A phenylalanine, set at the end of a strand just before a short glycine–asparagine loop, was the most distinctive residue of the site chosen on this DUF2190 family protein. The rest of the site lay on strands and mixed aliphatic side chains with polar and charged ones. The binder was a helical miniprotein of 73 residues.

Target sequence: MATFTTTIIHESVFGNKRIVTADVVAAGSAVATGDAYAPSVLGLRGFDIVLCGNPVTLSSTGTATTAGDTGYGITYDYVNEKFVYTRDAGSAGPSTTTTANVADTKFRIMAVGY

Starting binder sequence: PSEEEIERLAQEYGFSPEQIQIFMDALQLSPAQRKMLKEVLKKQPPDQGEDVQRFIEILDIVEKEMEEEEHNN

Modelled complex:
């Protein structure tokens, strides 16, 4: 089961919506059906959308070693409130969900909520 | 367009420093992600969405200027 550490980078209000940019670092191994990430982690009551950047692997010193080149993707399951890790199959086929150890992968999100 | 020019444009539209930070973050999104962001924001009621409408307008302006620079280069 993966857990997430969130660092809020920017946050502001636009009308009755809040928009938050945050960095998320994973620990542990992904669950194929996803790992929980509630809107309350960002101080929101709910997500209208979560826009995810590609995960990168942090070095042993916490610095990204290669931007966006881990072979992982991340999506958000709005129904179950979970991040779902995927693995790029390259030319072999479409990306699939994964149970890999995703520790020390980092991705940026922009979330719109209320 | 340079970040400085974009920030000045956002200030002219009346954005706070915090709103400008989010705007600059939005420019780092892919074109497809920015389109999704704009669609979500357009669903606000008109009487509560003035800041949202300005956000969308300036994104459209900056995207057009970026497209023009690519064409001219």
């Amino acid at each position: 089961m993966a857990t997430f550490t969130t660092t809020i980078i920017h946050e502001s209000v636009f009308g009755n919506k809040r928009i938050v940019t945050a960095d998320v670092v994973a620990a542990g191994s992904a669950v194929a059906t996803g790992d929980a990430y509630a809107p309350s982690v960002l101080g929101l009551r709910g997500f209208d959308i979560v826009l995810c950047g590609n995960p990168v692997t942090l070095s042993s010193t916490g610095t990204a070693t290669t931007a966006g080149d881990t072979g992982y993707g991340i999506t958000y399951d709005y129904v179950n409130e979970k991040f779902v890790y995927t693995r790029d199959a390259g030319s072999a086929g479409p990306s699939t969900t994964t149970t890999a150890n995703v520790a020390d992968t980092k991705f940026r999100i922009m979330a719109v909520g209320y | 367009p340079s970040e400085e020019e974009i920030e000045r444009l956002a200030q002219e539209y009346g954005f706070s420093p915090e709103q400008i930070q989010i705007f600059m973050d939005a420019l780092q999104l892919s074109p497809a992600q920015r389109k999704m962001l704009k669609e979500v924001l357009k669903k606000q009621p008109p009487d509560q969405g003035e800041d949202v409408q300005r956000f969308i307008e300036i994104l459209d302006i900056v995207e057009k200027e970026m497209e023009e620079e690519e064409h001219n280069n």

The structures and effects described here were all computed, with each outcome decided by a prediction of the interface and none by an assay.

In the starting model that phenylalanine, target F14, was surrounded by binder Q19 and I22 from helix 2, D51, V52 and F55 from helix 4, and the loop residue Q44. Helix 2 also reached target H10 and T21, while helix 3 lay across target I49, L51 and V112. Each round mutated the baseline, meaning the best design so far, and was compared with it. Only mutations that improved the prediction were carried forward.

## Round 1: F55S

The predicted effect of F55S was strongly negative. In helix 4 of the binder, F55 had rested against target F14, and with serine there the complex could not be modelled with confidence. A small hydroxyl side chain probably could not replace the broad nonpolar surface of the ring.

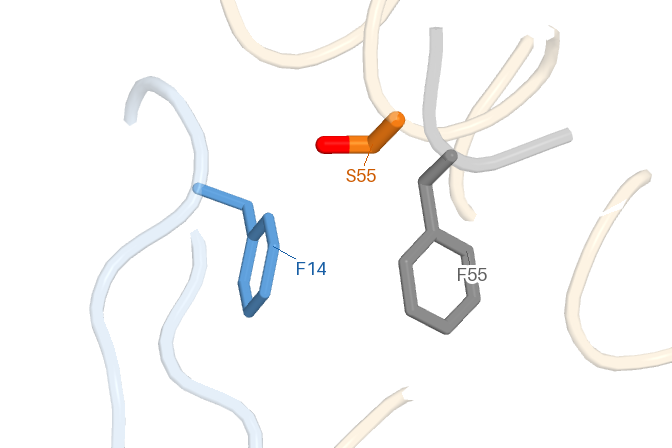
F55S beside target F14, with the old side chain in gray, the new one in orange and the target in blue. Dashes in these pictures mark polar contacts in a single prediction; the description keeps to bonds found in a majority of the models.

## Round 2: E18T, L29M, V52I and F55L

Together, E18T, L29M, V52I and F55L were predicted to diminish binding sharply. Binder E18 had grazed target E11 and S12, binder L29 had met target L51, and binder V52 and F55 had both touched target F14. No reliable arrangement emerged for the variant. Losing the ring at 55 was a plausible cause, given round 1, but the four mutations could not be separated.

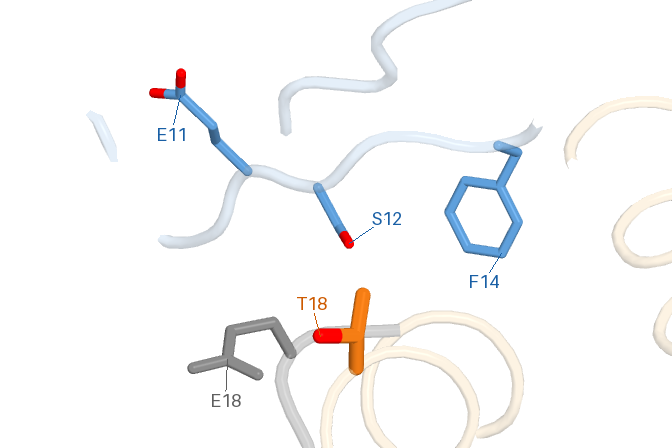
E18T near target E11, S12 and F14, with the variant laid onto the earlier design's pose.

## Round 3: I22V

I22V was computed to be roughly neutral. In helix 2, valine kept the isoleucine's contacts with target H10, E11, F14 and I19 and added one with S12, while binder F15 came against target F14. The position apparently tolerated a slightly smaller branched side chain, but with no advantage predicted, I22 stayed.

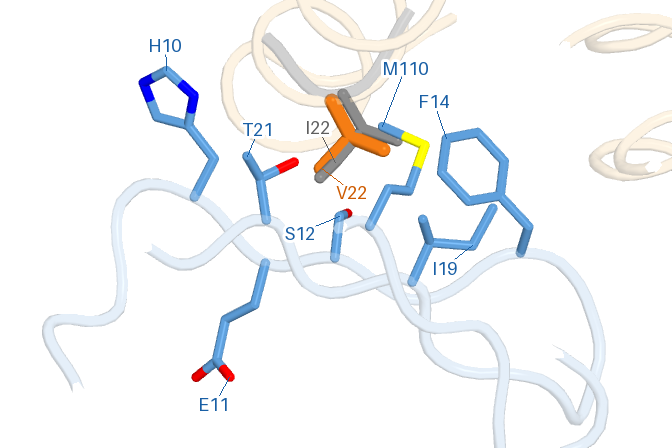
I22V among target H10, E11, S12, F14, I19, T21 and M110.

## Round 4: E18W, Q21K, A26G and Q48L

The variant with E18W, Q21K, A26G and Q48L was expected to be a much weaker binder. Binder Q21 had touched target H10 and binder A26 had touched target M110. Binder E18 and Q48 had made only glancing contacts, the latter with the target's G15–N16 loop. The new complex was too uncertain to interpret. Glycine may have destabilized helix 2, although any of the four could have contributed.

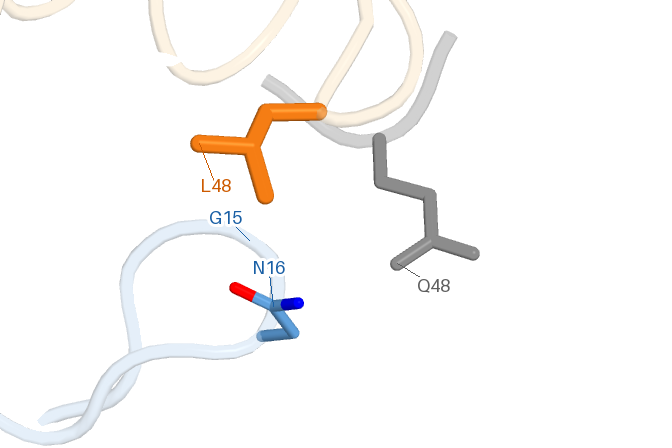
Q48L near target G15 and N16, with the variant laid onto the earlier design's pose.

## Round 5: Q19D, I22S, Q44A and D51F

Combining Q19D, I22S, Q44A and D51F was computed to be highly unfavorable. All four original binder residues had contacted target F14, with Q19 also hydrogen bonding to the backbone of target V13 and Q44 to that of F14 and N16. The variant found no dependable placement. Shortening both glutamines and making position 22 polar probably removed too much at once.

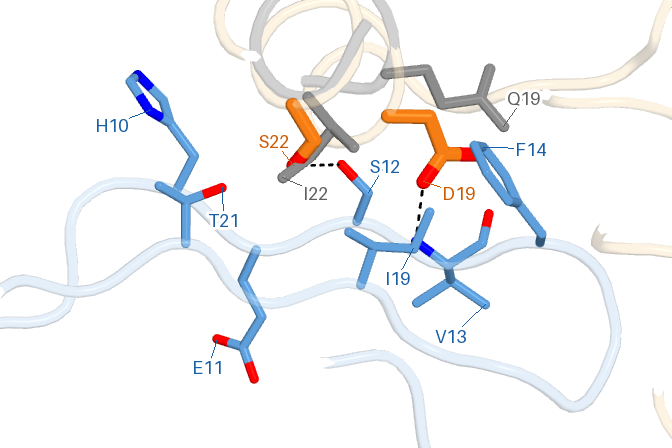
I22S and Q19D beside target H10, E11, S12, V13, F14, I19 and T21.

## Round 6: Q44F

Q44F left predicted binding essentially unchanged. The glutamine in this binder loop had formed hydrogen bonds with the backbone of target F14 and N16 and leaned on K17. Phenylalanine kept only the K17 contact. Its broad ring may have made up for the lost bonds by lying along the lysine side chain, but the mutation was not retained.

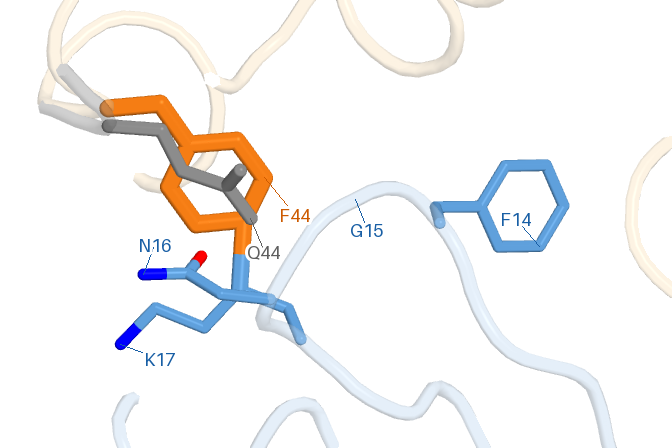
Q44F beside target F14, G15, N16 and K17.

## Round 7: E18F

The predicted effect of E18F was negligible. Like the glutamate before it, the phenylalanine on binder helix 2 only brushed target E11 and S12. At this polar edge of the site, a large hydrophobic group seemed to find little to bury itself against. The starting design remained the baseline.

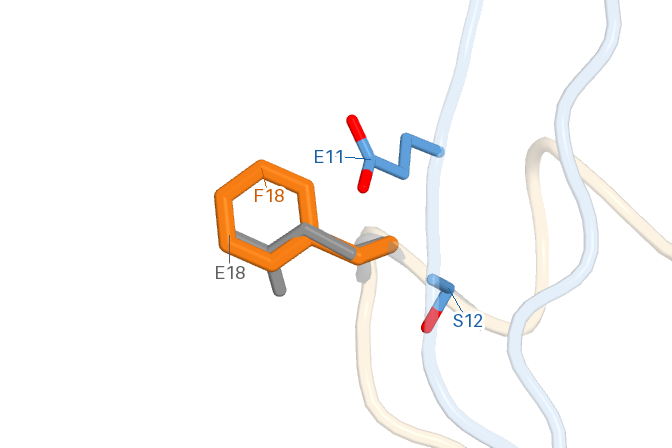
E18F near target E11 and S12.

## Round 8: E3D, E18K, G49A and V52A

As a set, E3D, E18K, G49A and V52A were predicted to boost binding, and all four entered the baseline. Binder K18 formed a salt bridge with target E11, replacing a like charge with an opposite one. Binder A52 kept the contact with target F14 despite its smaller size, A49 came within light reach of target G15, and binder D51 gained a hydrogen bond to the G15 backbone. D3, in binder helix 1, made no lasting contact with the target.

Better charge pairing and a closer approach to the target loop were both reasonable explanations, but this round could not assign the credit.

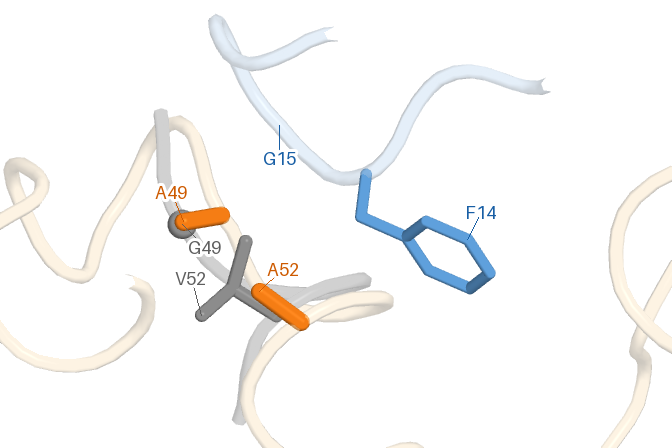
V52A and G49A beside target F14 and G15.

## Round 9: Q44L

With Q44L, the design was expected to be a weaker binder. In the new baseline, binder Q44 had hydrogen bonded to the backbone of target F14, N16 and K17 and also touched G15. Leucine retained only contact with K17. Elsewhere, binder I22, V40 and L41 lost touch with target S12, D48 and I19 respectively, while binder A26 met target M110 and binder Q48 met target N16.

Phenylalanine had been tolerated here in round 6, so the amide was not indispensable. Leucine may have offered less compensating surface, or the glutamine may have mattered more in this baseline.

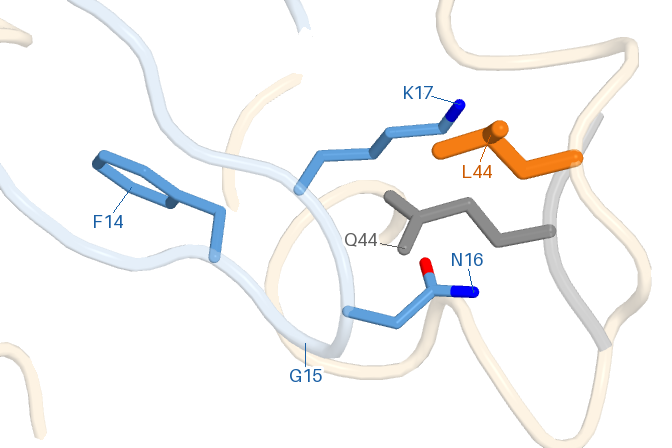
Q44L beside target F14, G15, N16 and K17.

## Round 10: P1M

P1M made no appreciable difference to predicted binding and was not kept. Neither proline nor methionine at the binder's N-terminus had a steady contact with the target, so the new side chain had no evident partner.

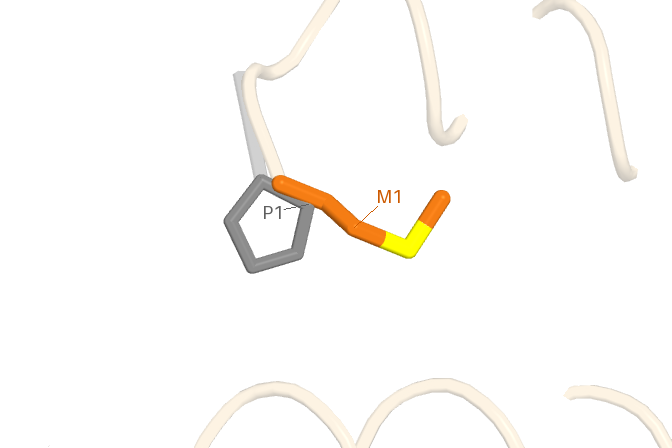
P1M, with no target residue close enough to be drawn.

## Round 11: K18H, Q19L, Q44K and A52Y

The joint effect of K18H, Q19L, Q44K and A52Y was predicted to be strongly negative. Binder H18 lost the salt bridge to target E11, and L19 still touched target F14 but could not bond to the V13 backbone. Binder K44 gave up the glutamine's hydrogen bonds and merely skimmed target K17, a residue of like charge.

Binder Y52 gained a hydrogen bond to the F14 backbone, but the whole binder shifted, and its I22, D25 and Q33 lost their close fit against target F14, H10 and L51 respectively. One new bond apparently could not offset such widespread disruption.

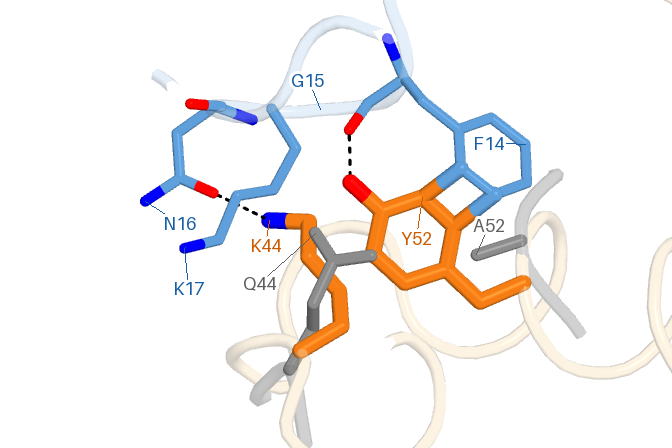
Q44K and A52Y beside target F14, G15, N16 and K17.

## Round 12: F15L

F15L was computed to be favorable and became part of the baseline. Neither side chain at this binder loop position contacted the target steadily, and the only change noted at the interface was that binder I22 no longer touched target S12. The contacts did not explain the gain, which may have arisen within the binder's own fold.

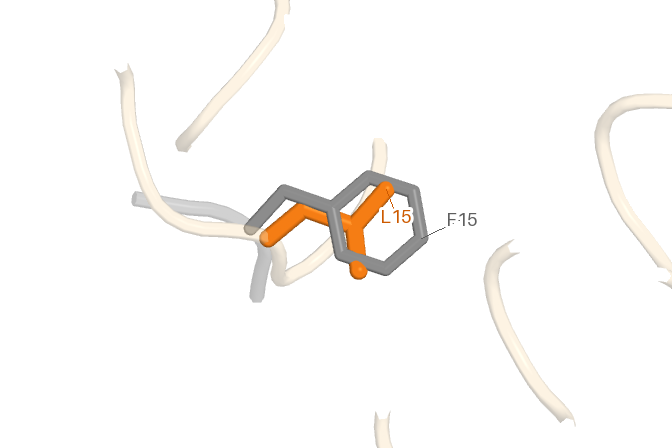
F15L, with no target residue close enough to be drawn.

## Round 13: F55Y

F55Y was predicted to diminish binding greatly. The tyrosine still met target F14 and also reached target I19, while binder A26 and Q48 picked up contacts with target M110 and G15. However, binder Q44 lost its contact with target G15 and its bond to the K17 backbone, and binder D51 lost its bond to the G15 backbone.

The added hydroxyl probably fitted poorly in these nonpolar surroundings and disturbed the hold on the loop. Along with the serine result, this suggested that position 55 needed a side chain both large and nonpolar.

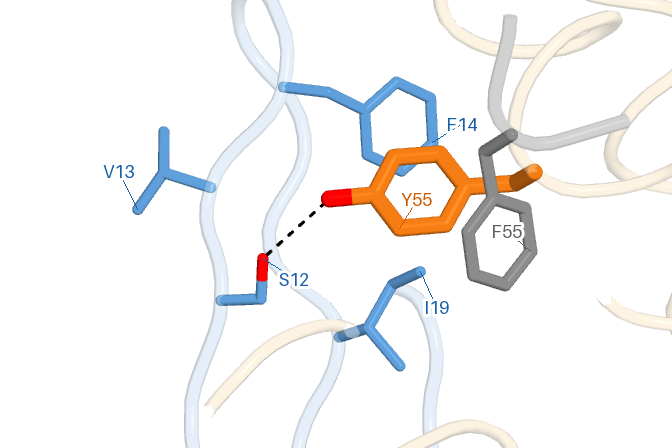
F55Y beside target S12, V13, F14 and I19.

## Round 14: K18D, Q33M, A49I and F55Y

The design carrying K18D, Q33M, A49I and F55Y was expected to be a far weaker binder. Binder K18, by now only lightly touching target E11 and S12, became acidic. Binder Q33 lost the amide that had bonded to the backbone of target C52, and binder A49 grew bulkier beside target G15. No trustworthy complex was obtained. Since F55Y alone had caused a large predicted loss, little could be inferred about the other three.

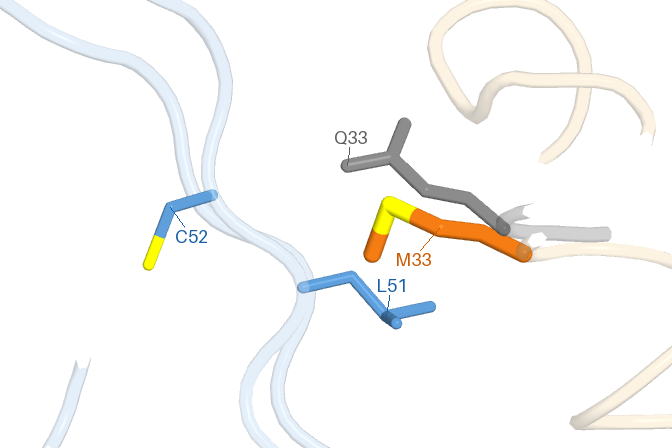
Q33M near target L51 and C52, with the variant laid onto the earlier design's pose.

## Round 15: A52K

The predicted effect of A52K was negative. Lysine in binder helix 4 still touched target F14, but binder Q44 lost its hydrogen bonds to the backbone of target F14 and N16, as well as its contact with G15. The long, charged side chain probably crowded a region where alanine had left room for the glutamine.

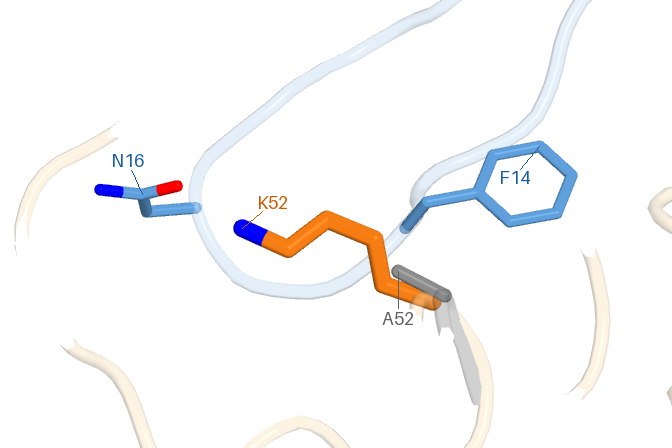
A52K beside target F14 and N16.

## Round 16: L37E

L37E was computed to be severely unfavorable. In the baseline, L37 of binder helix 3 had lain against target M110, and with glutamate the binder could no longer be placed reliably. A carboxylate would be costly to bury against this hydrophobic part of the target, and it may also have unsettled the binder's core.

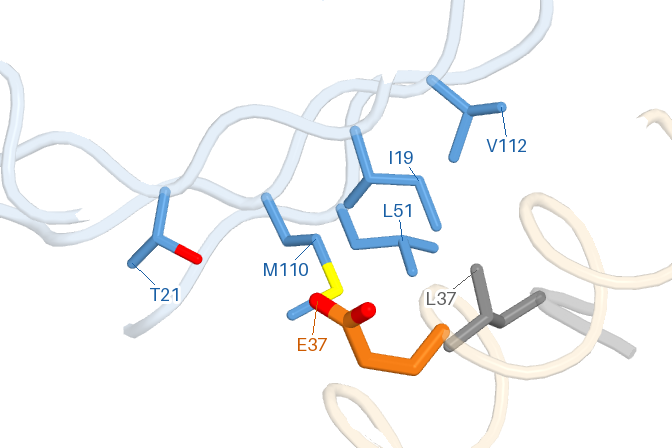
L37E near target I19, T21, L51, M110 and V112, with the variant laid onto the earlier design's pose.

## Round 17: Q21Y

The Q21Y variant was expected to bind about as well as the baseline. Tyrosine on binder helix 2 rested against target H10, just as glutamine had. An aromatic partner for the histidine seemed to add little, and Q21 stayed.

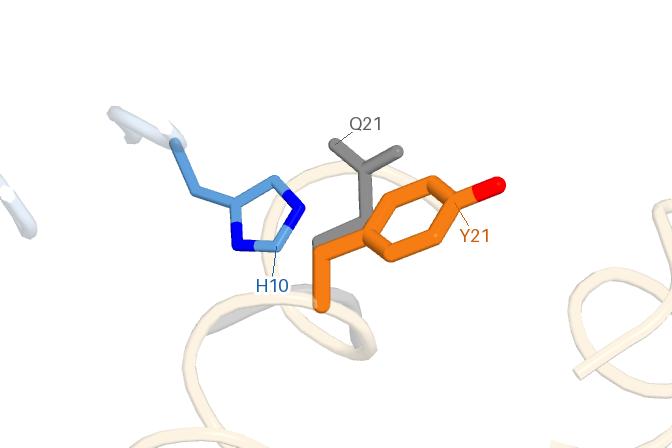
Q21Y beside target H10.

## Round 18: K18E

K18E, which restored the starting residue, was predicted to diminish binding. Both side chains made only slight contact with target E11 and S12, but binder D25 no longer nestled against target H10. Charges act at a distance, so repulsion from E11 could have mattered even without a steady salt bridge to lose. The result supported a share for E18K in the gain of round 8, though removing the acid with phenylalanine had not been enough in round 7.

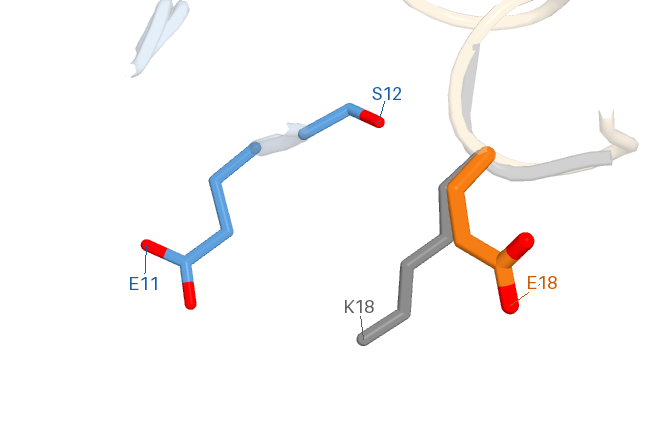
K18E near target E11 and S12.

## Round 19: Q33E

Q33E was computed to have little effect and was not adopted. Glutamate in binder helix 3 kept the contact with target L51 but lost the hydrogen bond to the backbone of target C52, and binder M36 drew away from L51. Those interactions appeared to contribute only modestly.

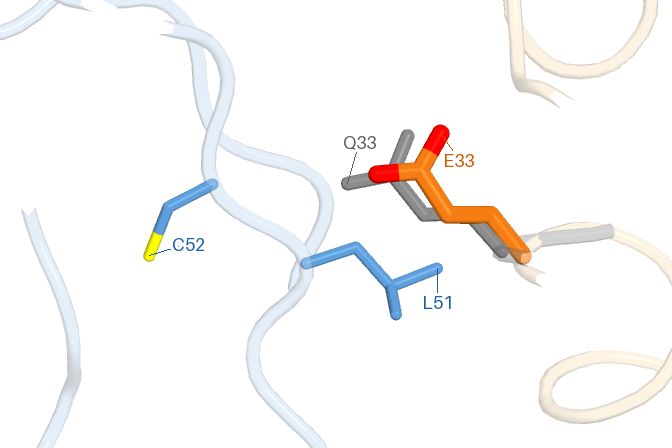
Q33E beside target L51 and C52.

## What the target wanted from a binder

The best design was the baseline established in round 12, carrying E3D, F15L, E18K, G49A and V52A. It was expected to be a much stronger binder than the starting design, and its interface was modelled with confidence.

Final binder sequence: PSDEEIERLAQEYGLSPKQIQIFMDALQLSPAQRKMLKEVLKKQPPDQAEDAQRFIEILDIVEKEMEEEEHNN

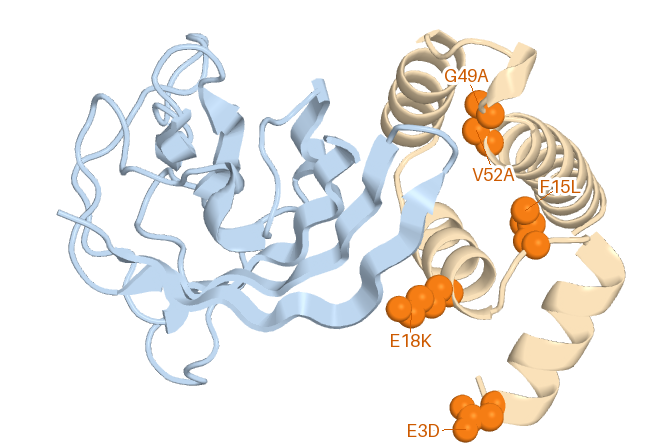
The whole final complex, with the target in pale blue, the binder in pale orange and the side chains that differ from the start as orange spheres.

The predictions favored a close, largely nonpolar enclosure for target F14: phenylalanine at binder position 55, isoleucine or valine at 22, and a small residue such as alanine at 52. They also favored leucine at 37, facing target M110. Binder L29, M36, V40 and L41 extended the hydrophobic contact over target I19, I49, L51 and V112, although none was tested alone.

Around this core, the best model held the target backbone from V13 to K17 through hydrogen bonds from binder Q19, Q44 and D51, with binder Q48 bonding to target N16 and binder D25 to target H10 and T21. Glutamine was preferred to leucine at 44, though phenylalanine had matched it in the starting design. Lysine was preferred to glutamate at 18, near target E11, and leucine to phenylalanine at 15 for reasons the contacts did not reveal. Binder positions 1, 21 and 33 tolerated the single mutations tried.

The changes to avoid, according to the predictions, were serine or tyrosine at 55, a charge at 37 or a long charged side chain at 52, and an acid at 18. A new contact was worth little when it came at the expense of the fit around target F14 and its neighboring loop.